Nanobody design against ribosomal protein eS17

A glutamate on a helix, one turn from an arginine and beside a patch of leucines, marked the binding site on the target, small ribosomal subunit protein eS17 from Candidatus Bathyarchaeota. All structures and binding outcomes here were computed by a prediction model rather than measured.

Target sequence: MGKVKTEQIKHLGKELMTRFPDKFNTNFDENKRTVDEVTQGTTTRVRNKVAGYITRTKALAQANSEMDTDIEEDEIAE

Starting nanobody (VHH): EVQLVESGGGVVQPGGSLRLSCAASGSILSILLRYWYRQAAGIERELIATIYGRGGANYVDSVKGRFTISRDNSENTMYLQMNSLRAEDTGLYYCAAFILTSDGLGRYWGQGTLVTVSS

Structure prediction before any mutation:
């Protein structure tokens, strides 16, 4: 909700995973700290949503490498 | 509307220095990530430097020790100090940023400033 849409959150999340591929994992609290460390001036709402997207994406990628399943596009939509 | 405008490009001899500037304007709430890219003729645009949150910076190996990315906290401006320039540094230099605005969050690009290193 608010002015930052789900697509924009995904865009930043993908960028962070591209720029810092070894800094993110499947732990939400760790990913939340990493987003704080690598961005400047992120609001709490944006930080939490981006970290949530990264966490779910990493968890799904790990599961999919073993099961070959499709990834849902709307996982961070409310 | 957000705009990024580079300046400071020009022609220099090998071993010379240039300082590039990138000014961001518009209704900006915060600038989340800041970058410099370059593009030589016939080559895809290459990320060369990033500033991230706590003032850390990453550089590609080809520019480490010669280039320094920085920012001015009192202005929406970032810089690239280029020292010990080489012919292979010739190209268009672009600034880019992920910016939070009143209209949302996105990546913005400058138009590029040309750097020519020739003897």
């Amino acid at each position: 909700m608010g002015k930052v849409k789900t697509e924009q959150i995904k865009h930043l999340g993908k960028e962070l995973m591209t720029r810092f591929p070894d800094k993110f994992n499947t732990n939400f609290d760790e990913n939340k700290r990493t987003v704080d460390e690598v961005t400047q001036g992120t609001t709490t709402r944006v930080r939490n949503k981006v970290a949530g997207y990264i966490t779910r994406t990493k968890a799904l990628a790990q599961a999919n490498s073993e099961m070959d399943t499709d990834i849902e596009e709307d996982e961070i939509a409310e | 509307e957000v705009q990024l405008v580079e300046s400071g490009g020009g022609v220099v001899q090998p071993g010379g220095s240039l300082r590039l500037s990138c000014a961001a304007s518009g209704s900006i709430l915060s600038i989340l990530l800041r970058y410099w890219y370059r593009q030589a003729a016939g080559i895809e645009r290459e990320l060369i430097a990033t500033i991230y949150g706590r003032g850390g910076a990453n550089y590609v190996d080809s520019v480490k020790g010669r280039f320094t990315i920085s920012r001015d906290n009192s202005e929406n401006t970032m810089y690239l100090q280029m020292n010990s320039l080489r012919a292979e540094d010739t190209g268009l230099y672009y600034c880019a940023a992920f910016i939070l605005t009143s209209d949302g969050l996105g990546r913005y690009w400058g138009q590029g400033t040309l750097v020519t290193v020739s003897s």

Numbering is sequential along each chain, not an antibody scheme. In the starting model, the binder's Tyr35, Phe98 and Arg107 surrounded that glutamate, Glu15, while its framework residues Tyr37 and Leu47 met target Arg19. CDR1 and CDR2 lay along the target from Glu37 to Thr42.

The first candidate, S102R+G104S, was flagged for a large predicted affinity gain. In CDR3, Ser102 had grazed target Lys3, and the longer arginine also brushed Met1 and Gly2. Ser104 stayed near target Val4 and Gln8, as the glycine had. Such light contacts did not explain the gain or show which mutation mattered. The pair became the current lead.

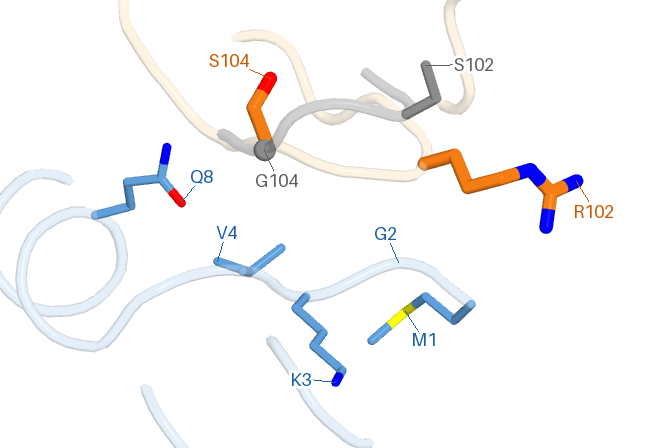
S102R+G104S near target Met1 to Val4 and Gln8, with old side chains gray, new ones orange and target residues blue. Throughout, dashed lines are the polar contacts of just the one model drawn; only those that persist from model to model count as bonds in the text.

The S30D+R34L variant was predicted to bind far worse than the current lead. Asp30 traded serine's hydrogen bond to the target's Gly41 backbone for bonding to Thr43, and Leu34 lost arginine's hydrogen bond to target Gln40. The cost of stripping water from aspartate, or a poor fit for leucine, could have been responsible. Neither was kept.

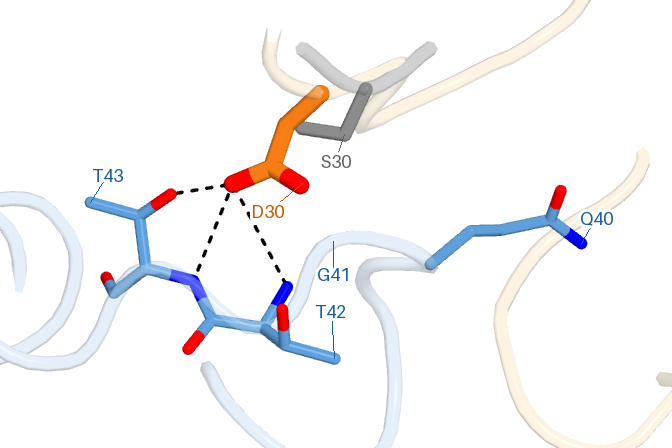
S30D beside target Gln40 to Thr43.

Carrying N58D, the binder was about level with the current lead in modelled binding. Asn58 in CDR2 had only skimmed target Phe20, and aspartate found no lasting contact, which suggested a peripheral position. Asparagine stayed.

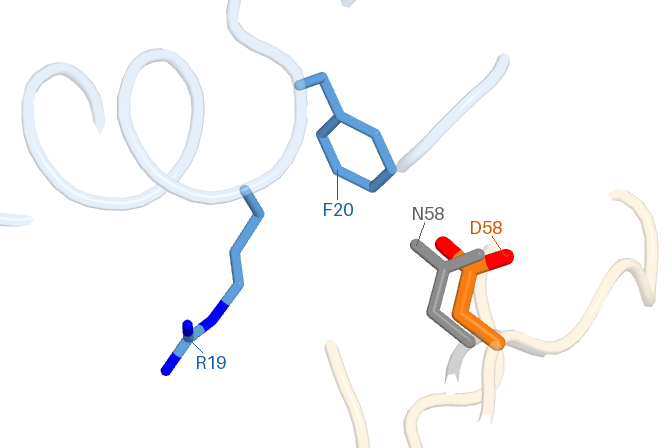
N58D near target Arg19 and Phe20.

With L32I+Y35L, predicted engagement of the target waned sharply. Ile32 retained leucine's packing against target Thr39 and Thr42, adding Leu12 and a backbone hydrogen bond with Gln40. Leu35, having no hydroxyl, lost tyrosine's hydrogen bond to target Glu15. That loss seemed the likelier cause, though it was not isolated, and both mutations were dropped.

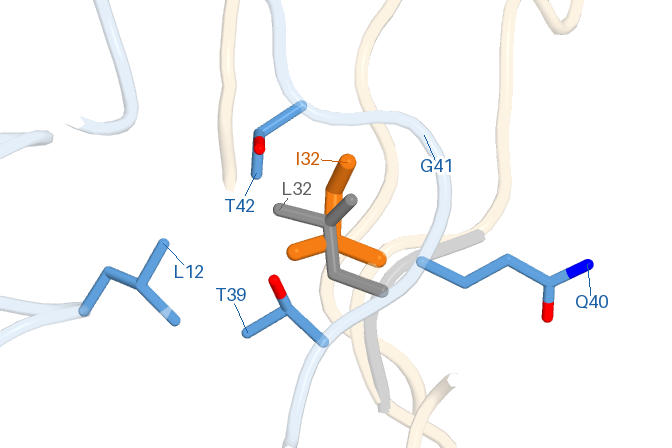
L32I among target Leu12 and Thr39 to Thr42.

With D103Q+R107N, the binder was expected to hold the target far less firmly. In CDR3, Asp103 had lain loosely by target Lys3, Val4 and Gln8, while Arg107 formed a salt bridge with Glu15. Neutral asparagine could not supply that charge pairing, but the rejected candidate had no reliable pose against which to check this explanation.

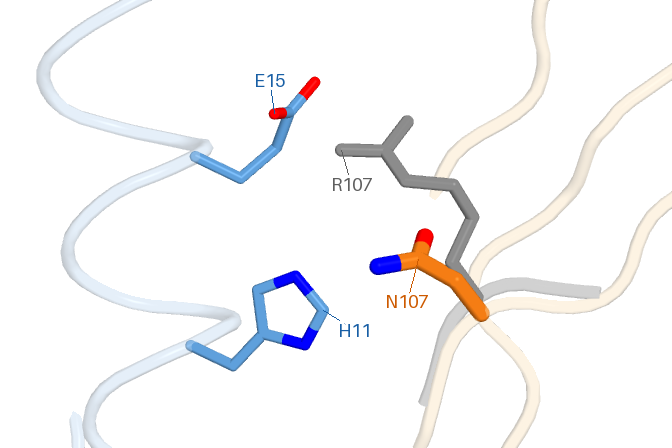
R107N laid onto the earlier design's pose, with target His11 and Glu15.

What S104R+R107K did to predicted binding was leave it much as it was. Lys107 preserved the salt bridge to target Glu15, although near the like charge of Arg19, and Arg104 touched target Val4 and Gln8 as lightly as serine had. Either cation appeared acceptable at binder position 107. The current lead stood.

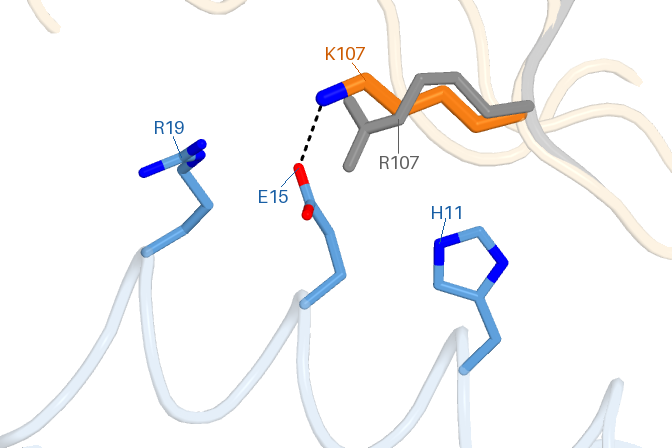
R107K with target His11, Glu15 and Arg19.

R34H+Y35R drew a flag for a large predicted affinity loss and was discarded. The binder's Arg34 and Tyr35 had hydrogen-bonded to target Gln40 and Glu15, respectively, and their replacements could not be placed with confidence. Arginine might seem a natural partner for Glu15, but it removed an aromatic ring and may have been repelled by target Arg19.

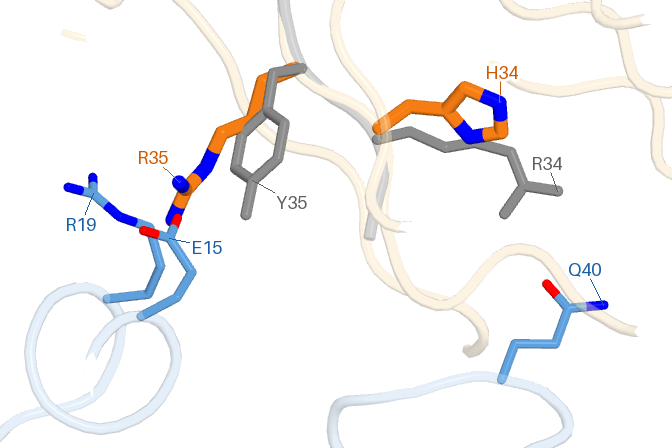
R34H+Y35R laid onto the earlier design's pose, with target Glu15, Arg19 and Gln40.

As for the R54K variant, it was computed to bind about the same. Arg54 in CDR2 had hardly reached target Glu37, whereas lysine rested against it and made a backbone hydrogen bond. The closer contact brought no evident benefit, and the current lead remained.

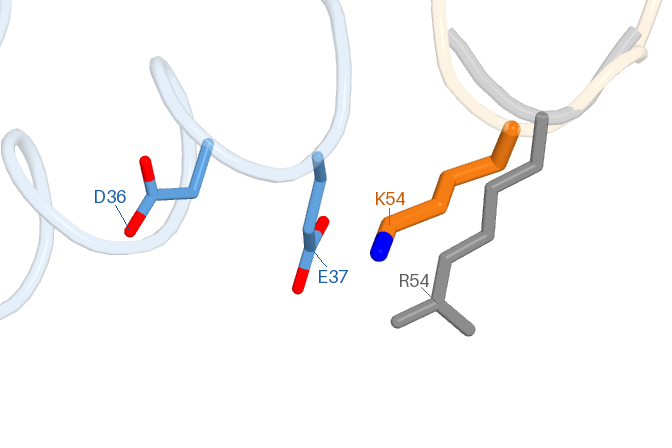
R54K beside target Asp36 and Glu37.

Carrying G53Y+S104Q, the binder was impaired in predicted binding relative to the current lead. Tyr53 leaned on target Thr39 and Gln40, but glycine's backbone hydrogen bond to Val38 disappeared, as did binder Tyr52's packing there. Gln104 gained a hydrogen bond to target Gln8. Bulk at position 53 may have disturbed the close fit of CDR2, and the pair was set aside.

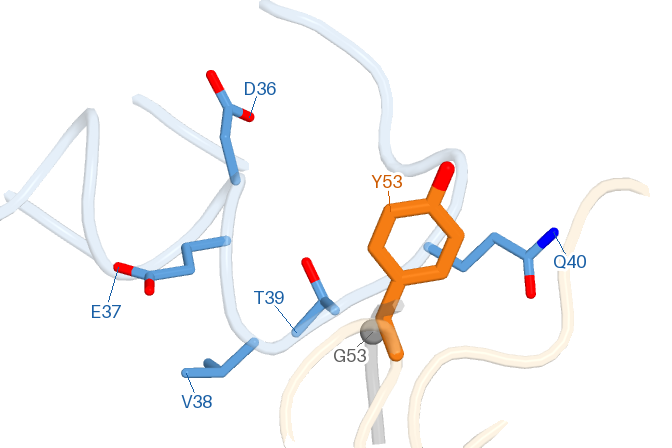
G53Y along target Asp36 to Gln40.

For L32V+Y35N, modelled engagement of the target fell steeply. The binder's Leu32 had nestled against target Thr39 and Thr42, and its Tyr35 had bonded to Glu15. The shorter replacements plausibly fell short of those partners, although no dependable pose emerged to show it. Neither was adopted.

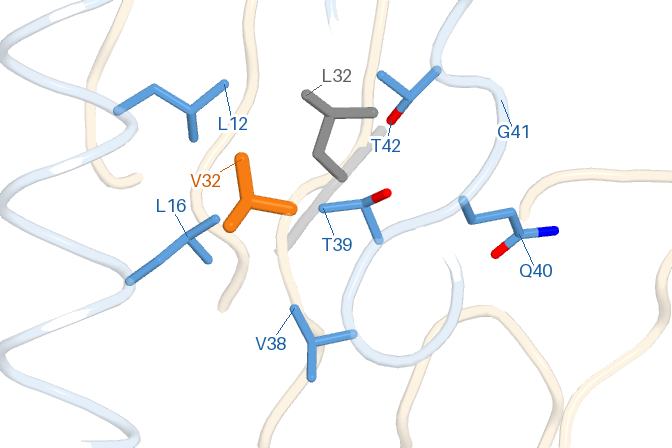
L32V with target Leu12, Leu16 and Val38 to Thr42.

With G53T+F98G, the binder's predicted hold on the target was far weaker, and its placement was uncertain. Gly53 had bonded to the backbone of target Val38, and Phe98 in CDR3 had covered target His11, Leu12 and Glu15. Crowding the first site or removing the ring from the second could each have hurt, and the candidate went no further.

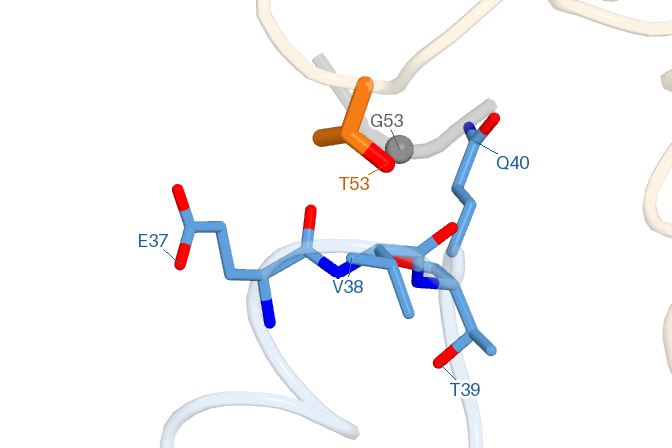
G53T laid onto the earlier design's pose, with target Glu37 to Gln40.

The effect of R54K+R107K on predicted binding was to strengthen it. Like the arginines before them, Lys54 grazed target Glu37 and Lys107 paired with Glu15. Elsewhere, binder Tyr35 gained packing against target Arg19, and binder Leu100 against Met1. Each lysine had appeared in a neutral candidate, so the benefit may have come from a subtle resettling that needed both. This became the current lead.

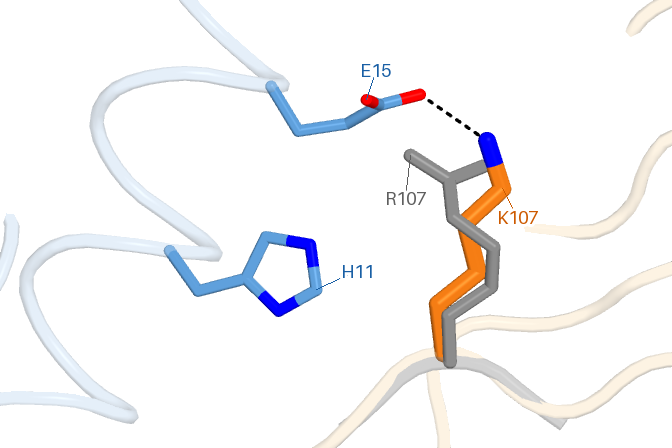
R107K with target His11 and Glu15.

R34G was flagged for a predicted affinity gain. Glycine gave up arginine's hydrogen bond to target Gln40 and had no stable contact of its own, while binder Leu33 lost its packing against Thr39. The contacts did not explain the improvement, though less bulk or a freer backbone might have eased CDR1. The mutation joined the current lead.

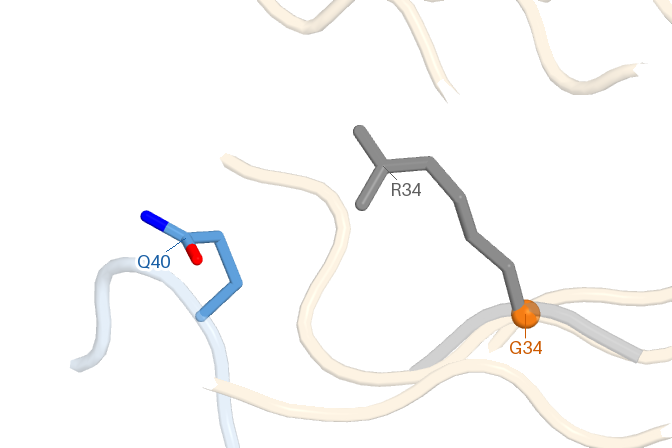
R34G near target Gln40.

The D103T variant was predicted to bind about as well as the current lead. Asp103 had lain against target Gly2 and hydrogen-bonded to its backbone, whereas threonine merely brushed Lys3 and Val4. That bond to the target's N-terminal loop seemed dispensable, but aspartate was retained.

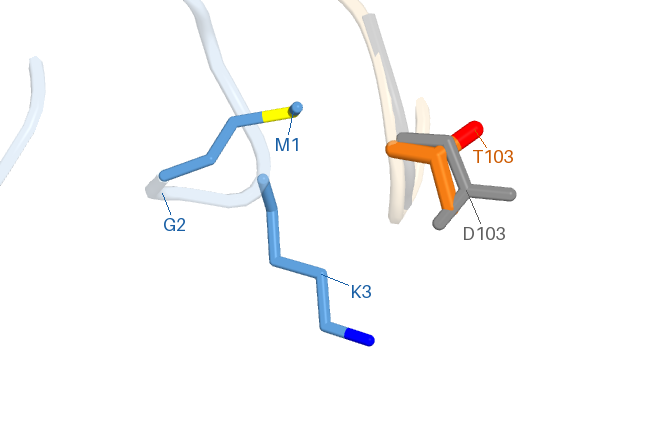
D103T near target Met1, Gly2 and Lys3.

Carrying K107H, the binder fell behind the current lead in computed binding. Histidine settled against target His11 but lost the salt bridge to Glu15. Shorter and mostly neutral, it was probably a poor substitute for a flexible cation, and lysine stayed.

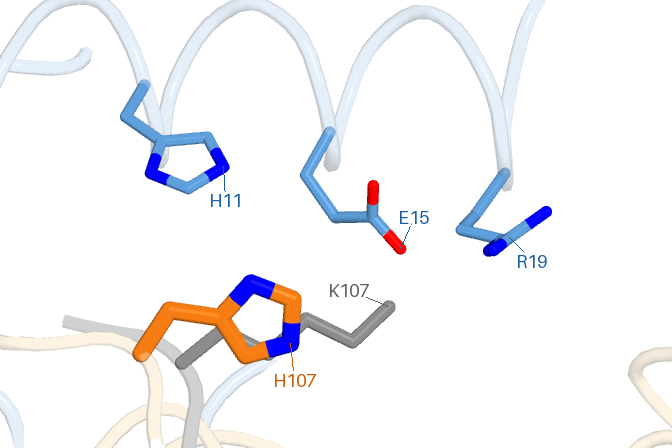
K107H with target His11, Glu15 and Arg19.

Predicted engagement of the target by the L33Y+S104N variant declined. Tyr33 extended leucine's contact with target Leu16 to Arg19 and Phe20, while Asn104 still skimmed Val4 but no longer Gln8. Binder Lys107 lost its salt bridge to Glu15, which may have outweighed the added packing. The pair was not kept.

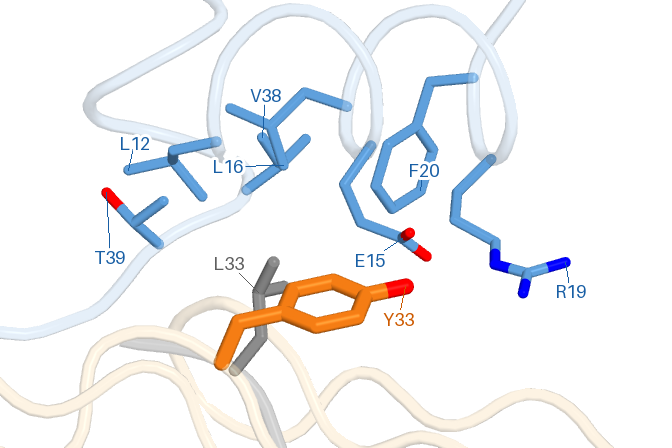
L33Y among target Glu15, Leu16, Arg19 and Phe20.

The best design overall carried R34G+R54K+S102R+G104S+R107K. It was predicted to bind far better than the start, with a confidently modelled interface.

Final sequence: EVQLVESGGGVVQPGGSLRLSCAASGSILSILLGYWYRQAAGIERELIATIYGKGGANYVDSVKGRFTISRDNSENTMYLQMNSLRAEDTGLYYCAAFILTRDSLGKYWGQGTLVTVSS

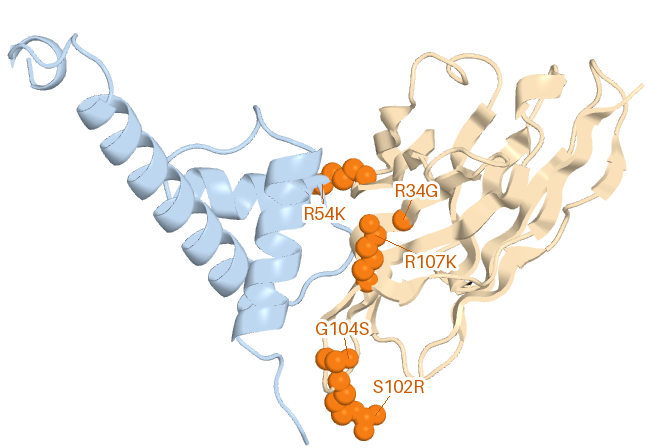
The whole final complex, with the target pale blue, the binder pale orange and side chains that differ from the start as orange spheres.

The predictions favored a binder that met target Glu15 with lysine or arginine at position 107, tyrosine at 35 and phenylalanine at 98. Binder leucines supplied nonpolar packing, with 32 against target Thr39 and Thr42, 33 against Leu16, and 105 against Val4, Ile9 and Leu12. Binder Tyr52 and Gly53 fitted closely at Val38, and the unvaried Tyr37 and Leu47 met Arg19. The models also preferred glycine at 34, arginine at 102 together with serine at 104, and lysines together at 54 and 107.

They disfavored removing the positive charge at binder position 107 and, on the evidence of paired mutations only, replacing the rings at 35 and 98 or enlarging 33 and 53. Added contacts were a poor guide to predicted affinity, particularly when they came at the expense of a bond to target Glu15.